Designing a Helical Minibinder for a SWIM-Type Domain

The starting design is a 63-residue minibinder that lays two helices against a largely helical surface of a SWIM-type domain-containing protein from Candidatus Nitrosocosmicus sp. SS. All structures and binding outcomes described here come from computation, not experiment.

Target sequence: MAIFESVYQKIKLAAEQKGKTLQDYVNETLLMNVERDEFLKIFAPNLSLEYVANNTIFLHDEKQNKTITIKLRYHEDSSCDDGFEIFCEQDESIECLHVRFTMALPELIKLNLKRSKQRLEGWKNYTEMNTRPSGQI

Starting binder sequence: MSELEKIVERILASMRRQIDRFIEEAKANGMSEEQIKKLANFYDRIHEENAPYLHLLLIELEQ

Predicted complex (target, then binder):
């Protein structure tokens, strides 16, 4: 198995930002991935990630033999500045097992950042581009 | 502080609050102290890795 140069440079930068050697960062990252998967197999053995699209995470629930839809919702309350919450459409809940499983996924962090950036850039660009399709990428 | 860095801070803060709510709910629902400690440690480790992962994603998105 080979590591592409672009991946190598990204990993090297991340290690430098944490003040770690490249070797230490790689080992810790691989260990964390293994430990996350082992923990989730115990905590939520019937759940797995199917895919991510737009603002939605799709899980497979083996116990129900169906796809579970997890949405990122904008949540306002007096205790939060500009918080996102994740919401399970099937359970109509922000606290169910499907939500808890999703909170452990690195794909959630990536989606959350992408969506937050799109919201910010969408306001900046609407008056200039106003012909963009409503489906944001 | 850039707008993207502010977004990262908001995401991390929001995720921390959601994790804290999960732990408080687990306590309220009578989960054992041993299980709560394992759950809290697990999410704390994930949260510690989220910040450098978000910085990596910022660099990628700025390209």
């Amino acid at each position: 198995m080979a590591i592409f140069e672009s991946v190598y440079q990204k990993i090297k930068l991340a290690a430098e930002q944490k003040g770690k050697t490249l070797q230490d960062y790689v080992n810790e990252t691989l260990l964390m991935n293994v430990e996350r998967d082992e923990f989730l197999k115990i905590f939520a053995p019937n759940l797995s990630l199917e895919y991510v699209a737009n603002n939605t995470i799709f899980l497979h629930d083996e116990k129900q033999n169906k796809t579970i839809t997890i949405k990122l919702r904008y949540h306002e309350d007096s205790s939060c500045d500009d918080g996102f919450e994740i919401f399970c459409e099937q359970d109509e809940s922000i606290e169910c097992l499907h939500v808890r499983f999703t909170m452990a996924l690195p794909e959630l962090i990536k989606l959350n950042l992408k969506r937050s950036k799109q919201r910010l850039e969408g306001w900046k660009n609407y008056t200039e581009m106003n012909t963009r399709p409503s489906g944001q990428i | 502080m850039s707008e993207l860095e502010k977004i990262v801070e908001r995401i991390l803060a929001s995720m921390r609050r959601q994790i804290d709510r999960f732990i408080e709910e687990a306590k309220a629902n009578g989960m054992s102290e041993e299980q709560i400690k394992k759950l809290a440690n697990f999410y704390d480790r994930i949260h510690e890795e989220n910040a450098p992962y978000l910085h990596l994603l910022l660099i990628e998105l700025e390209q």

The binder's first helix runs from the target's Leu120 to its Arg100, and the second returns past the target's Phe39, Met32 and Lys10. Both rest on the target's Met103, Ile109 and Leu113. Each design below is compared with its parent, the best design so far. Residues belong to the binder unless assigned to the target.

The first design combines Leu4→Ile, Arg21→Leu and Leu54→Arg, and ranks lower than the parent. Leu4 lies against the target's Lys117 and Leu54 against its Ile109 and Leu113, while Arg21 has no lasting partner. A charge on that nonpolar patch may be costly, but the variant has no reliable pose and the substitutions cannot be judged separately.

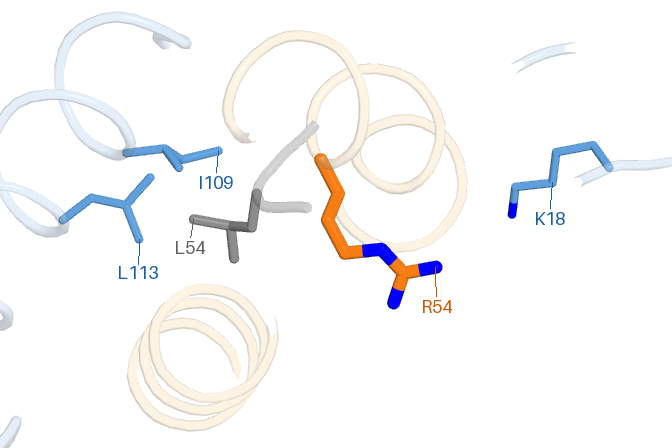
Leu54→Arg near target Lys18, Ile109 and Leu113, with the old side chain gray, the new one orange and target residues blue. Throughout, dashed lines are the polar contacts of just the one model drawn; the discussion ignores those that don't recur across predictions.

Arg21→Phe, Leu39→Lys and Glu49→Ser together are computed to be unfavorable. They put a charge where Leu39 meets the target's Phe39 and Phe43, and remove the acid that pairs with its Lys18. Either could matter, though the new binding mode is uncertain.

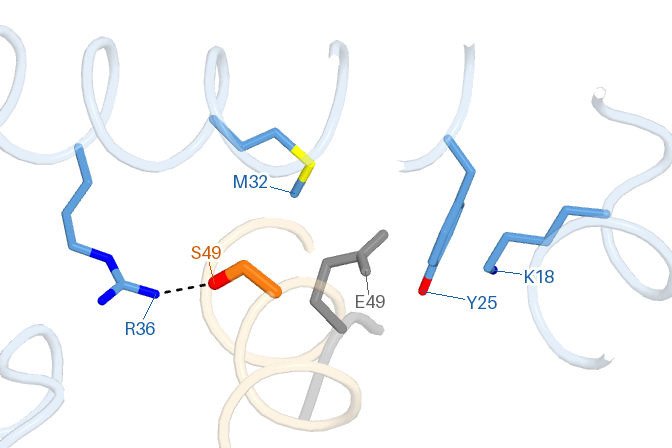
Glu49→Ser with target Lys18, Tyr25, Met32 and Arg36.

Glu49→Tyr alone leaves the ranking about the same, so the parent stays. Tyrosine cannot form the salt bridge to the target's Lys18, which suggests that this pairing is dispensable. Where the ring settles is unclear.

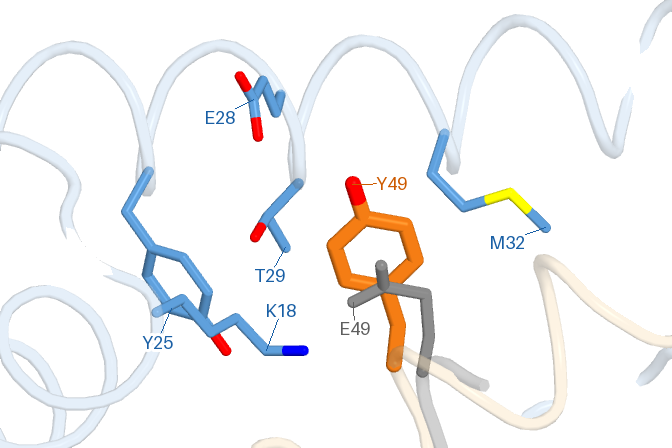
Glu49→Tyr with target Lys18, Tyr25, Glu28, Thr29 and Met32.

Val8→Leu is expected to reduce affinity. Val8, in the first helix, only grazes the target's Leu113. A larger side chain might crowd the site, but no dependable model of the complex confirms this.

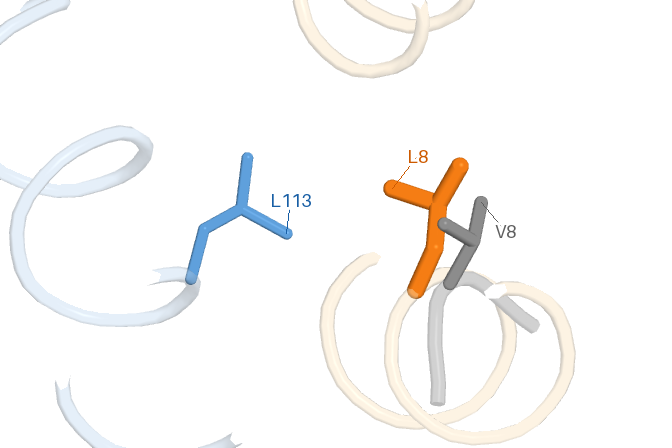
Val8→Leu beside target Leu113.

A design with Arg17→Ser, Arg45→Lys and Asn50→Gly is inferior by the score, and its placement is uncertain. In the parent, Arg17 brushes the target's Gly83, Arg45 lies on its Met32 and pairs with its Glu35, and Asn50 meets its Ile109. Lysine keeps the charge, whereas glycine gives up a side chain and may loosen the helix.

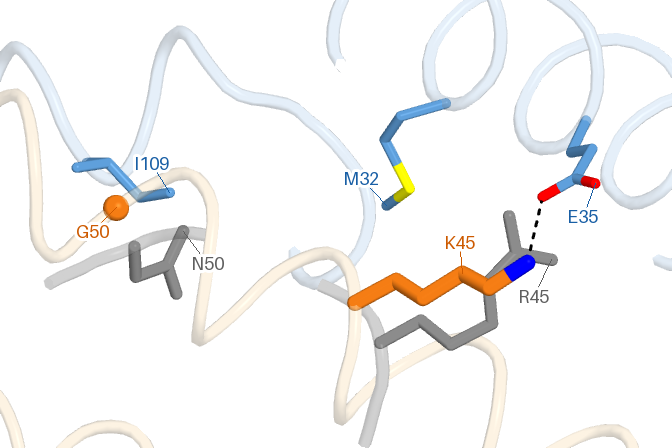
Arg45→Lys and Asn50→Gly with target Met32, Glu35 and Ile109.

Ile46→Glu is expected to give a weaker binder. Ile46 sits in the second helix among the target's Met32, Arg36 and Ala104. Burying a carboxylate here probably costs more than the nearby arginine can repay, although the variant cannot be docked with confidence.

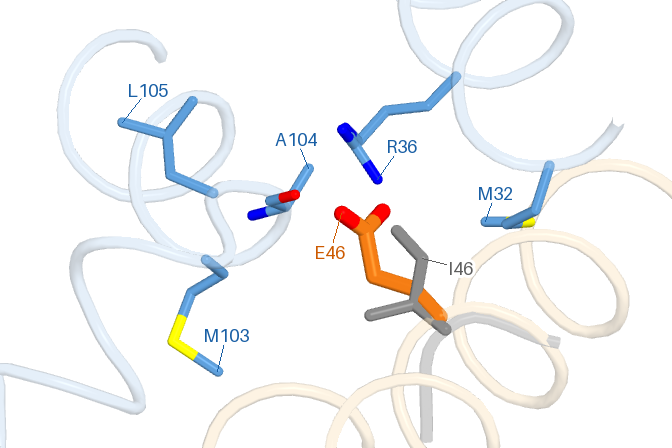
Ile46→Glu, superimposed on the parent's pose, with target Met32, Arg36, Met103, Ala104 and Leu105.

The combination of Leu4→Met, Asn29→Ala, Pro52→Asp and Leu56→Thr is expected to enhance affinity greatly, and becomes the parent. Met4 keeps the contact with the target's Lys117 and also reaches its Leu120. Position 29 stays clear of the target, while Asp52 and Thr56 give up their predecessors' contacts with the target's Lys18 and Lys10, respectively. Flexible methionine may fit better, and removing proline may steady the second helix, but no single substitution can take the credit.

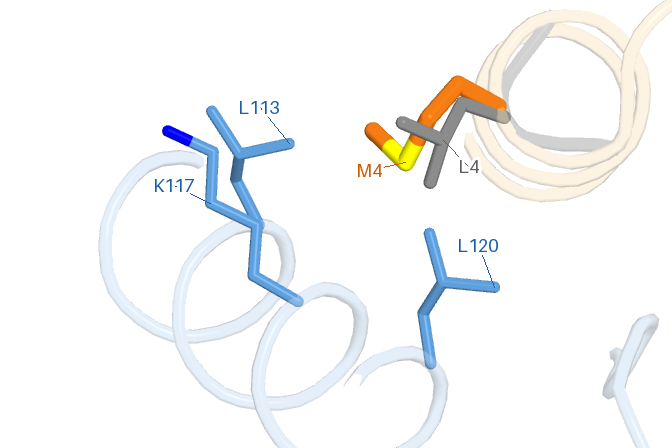
Leu4→Met with target Leu113, Lys117 and Leu120, the old binder superimposed on the new pose.

Ile11→Val, Leu39→Ile and Glu49→Gly together rank lower. Val11 still meets the target's Asn112 and adds its Ile109, but Ile39 scarcely reaches its Phe39 and Phe43. Gly49 loses the salt bridge that Glu49 makes, in this parent, with the target's Arg36. Looser packing and a more flexible helix may both contribute.

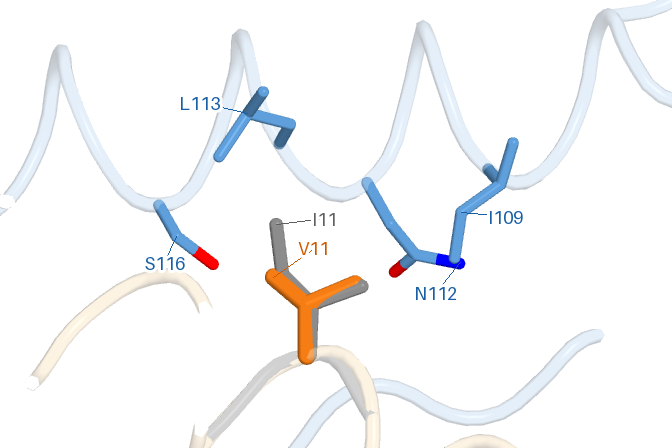
Ile11→Val with target Ile109, Asn112, Leu113 and Ser116, the old binder superimposed on the new pose.

Ile59→Ala is computed to be favorable and is carried forward. Near the end of the second helix, Ile59 has no persistent contact in this parent, and Ala59 only skims the target's Gln17. The contacts explain little, but alanine's preference for helices may help.

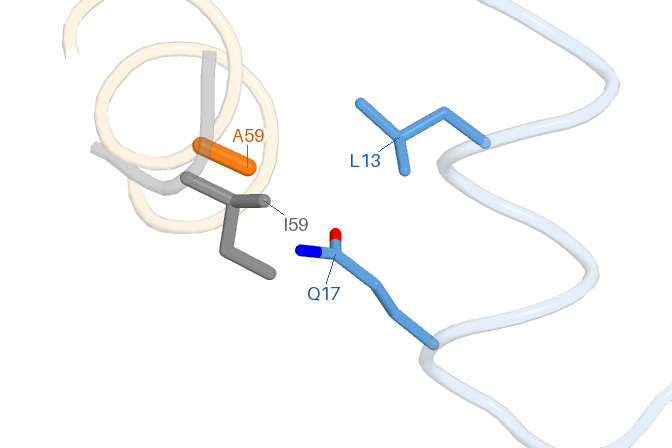
Ile59→Ala with target Leu13 and Gln17, the old binder superimposed on the new pose.

With Ile11→Met, Arg17→Lys, Arg21→Lys and Tyr53→Asp, the design is expected to be a much weaker binder. The pose shifts, and position 11 moves from the target's Asn112 and Leu113 to its Ser116 and Arg119. Asp53 meets the target's Leu113, whereas the tyrosine covered its Ile109 and Lys110. Lys17 has no partner, and Lys21 pairs with the target's Glu95. That salt bridge apparently cannot offset the disturbed nonpolar packing.

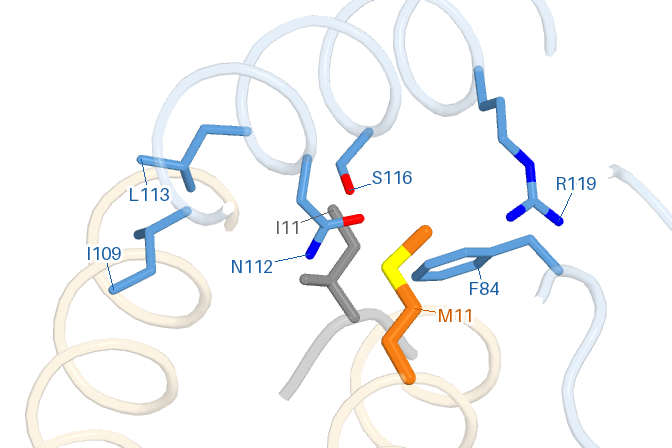
Ile11→Met with target Phe84, Ile109, Asn112, Leu113, Ser116 and Arg119.

Glu3→Asp ranks higher and joins the parent. At the start of the first helix, aspartate retains the contact with the target's Leu120 and gains a salt bridge to its Lys124. Since the charge is unchanged, the shorter side chain probably places it better.

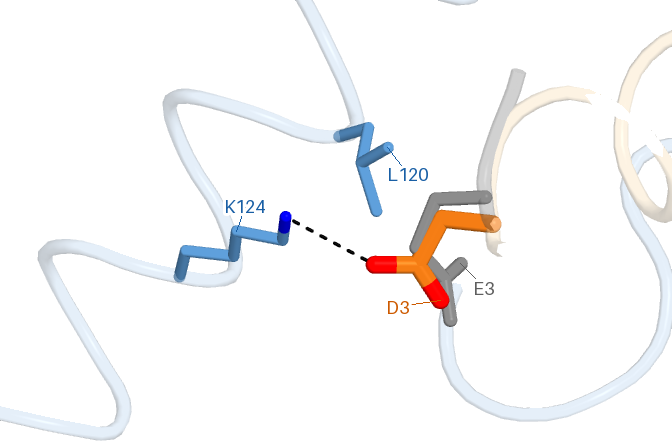
Glu3→Asp with target Leu120 and Lys124.

For Met15→Gln, the computed effect is unfavorable. Methionine nestles among the target's Phe84, Met103 and Leu108, whereas glutamine only brushes its Met103 and Ile109. The two are similar in size, so the likely problem is a polar amide in a hydrophobic pocket.

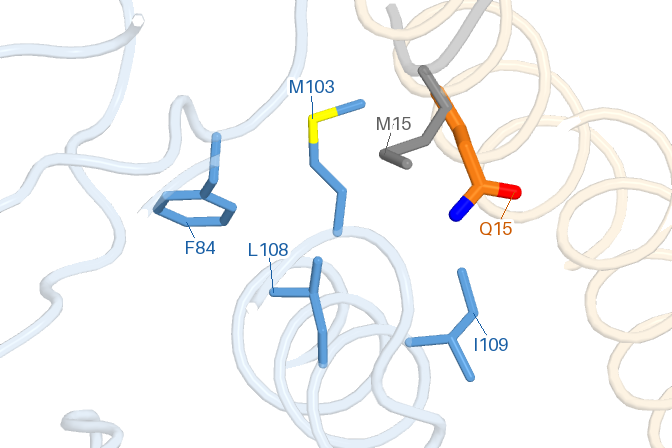
Met15→Gln with target Phe84, Met103, Leu108 and Ile109.

Glu25→Arg, Phe42→Gly, Glu49→Gln and Leu57→Tyr are together expected to reduce affinity. Arg25 trades a salt bridge with the target's Arg100 for one with its Glu95. Gln49 hydrogen bonds to the target's Arg36 and Met32 backbone in place of a salt bridge, and Tyr57 lies against its Leu113 and Lys117. Gly42, however, vacates the space that phenylalanine fills among the target's Arg36, Phe39, Leu40 and Ala104, a loss that plausibly outweighs the new contacts.

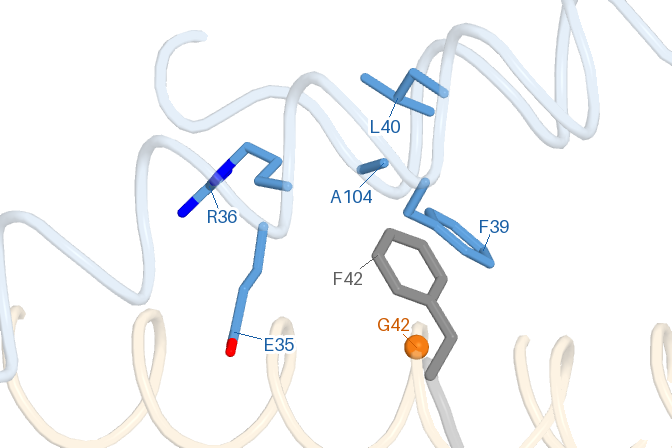
Phe42→Gly with target Glu35, Arg36, Phe39, Leu40 and Ala104.

Gln18→Ile is far inferior by the score and yields no trustworthy pose. Gln18 hydrogen bonds to the backbone of the target's Phe84, in a loop, which isoleucine's side chain cannot do. This bond may help fix the first helix in place.

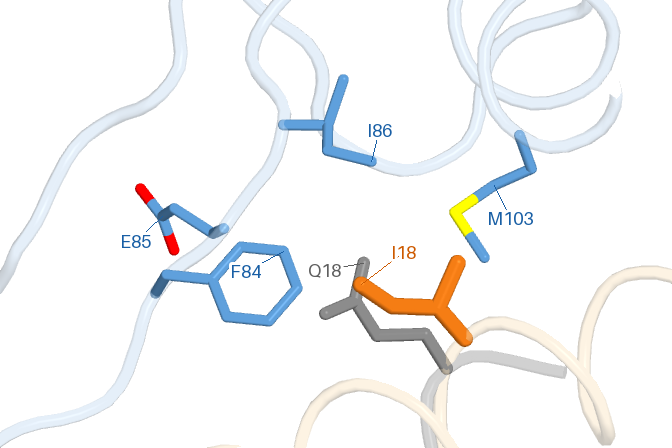
Gln18→Ile with target Phe84, Glu85, Ile86 and Met103.

The design carrying Phe22→Leu, Glu25→Pro, Leu39→Trp and Glu49→Gln ranks much lower. Leu22 and Trp39 both touch more of the target around its Arg100, and Gln49 replaces its salt bridge with hydrogen bonds to the target's Asn33 and Arg36. But Pro25 cannot pair with the target's Arg100, and Ser14, Met15 and Gln18 all lose hold of its Phe84. Proline may distort the first helix, though its effect is not isolated.

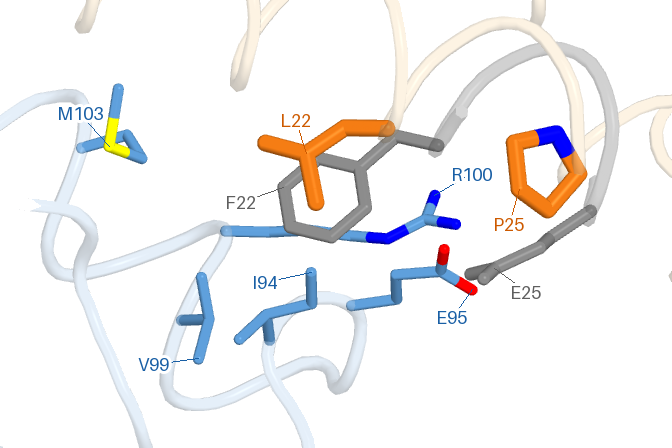
Phe22→Leu and Glu25→Pro with target Ile94, Glu95, Val99, Arg100 and Met103.

Lys6→Arg makes no appreciable difference to the ranking and is not kept. Neither side chain engages the target. Elsewhere, Arg10 pairs with the target's Asp81 and Thr56 hydrogen bonds to its Gln17, without evident benefit.

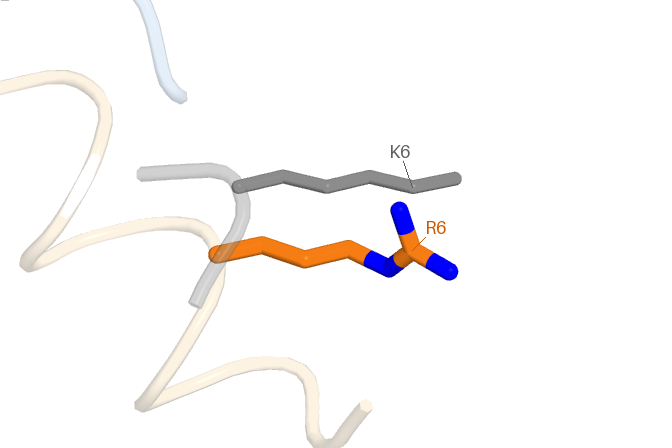
Lys6→Arg, with no target residue close enough to be drawn.

Combining Lys6→Arg with Leu57→Glu and Glu60→Leu is expected to give a stronger binder, and all three are kept. Leu57 only grazes the target's Leu113, whereas Glu57 rests on it and forms a salt bridge with the target's Lys10. Leu60 replaces an unengaged glutamate and lies against the target's Lys10 and Leu13. Because Arg6 was neutral alone and still makes no contact, the gain probably comes from the other two substitutions.

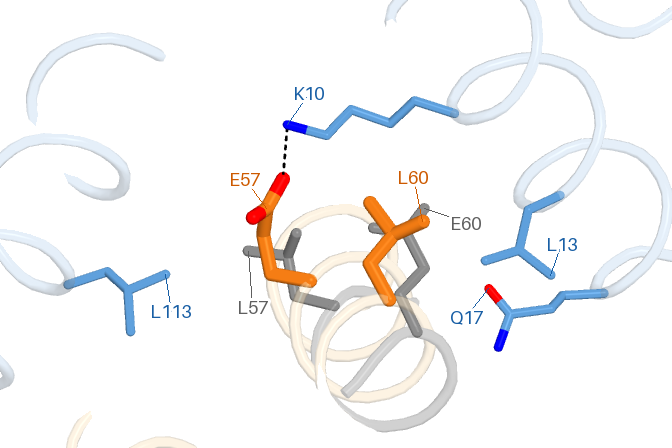
Glu60→Leu and Leu57→Glu with target Lys10, Leu13, Gln17 and Leu113.

This design is the best overall, ranking far above the start with a confidently predicted interface. It carries Glu3→Asp, Leu4→Met, Lys6→Arg, Asn29→Ala, Pro52→Asp, Leu56→Thr, Leu57→Glu, Ile59→Ala and Glu60→Leu.

Final binder sequence: MSDMERIVERILASMRRQIDRFIEEAKAAGMSEEQIKKLANFYDRIHEENADYLHTELALLEQ

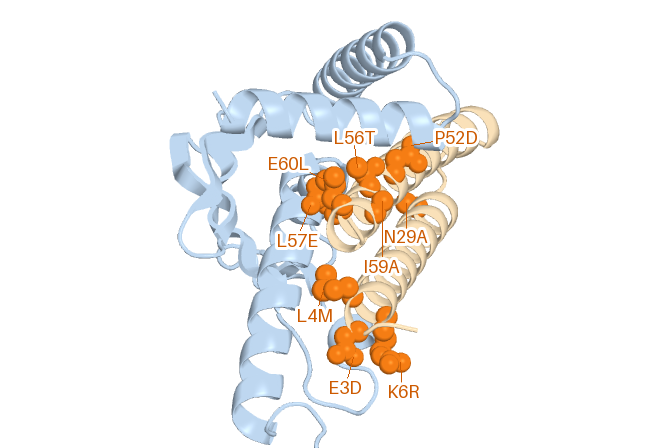
The final complex, with the target pale blue, the binder pale orange and side chains that differ from the start as orange spheres.

Against this target, the predictions favor a hydrophobic center held by a specific hydrogen bond. Single substitutions give the clearest support to nonpolar Met15 and Ile46, and to Gln18 at the backbone of the target's Phe84. Combined substitutions suggest keeping an aromatic ring at 42 and the packing of Ile11, Tyr53 and Leu54 around the target's Ile109 and Leu113.

At the edges, the predictions favor aspartate at 3 facing the target's Lys124 and a small residue at 59. Within combinations, they also favor methionine at 4, aspartate in place of proline at 52, and glutamate at 57 with leucine at 60 beside the target's Lys10. They disfavor polar or charged groups in the hydrophobic center, leucine at 8 and loss of the Gln18 hydrogen bond, and they offer no support for adding glycine or proline within the helices.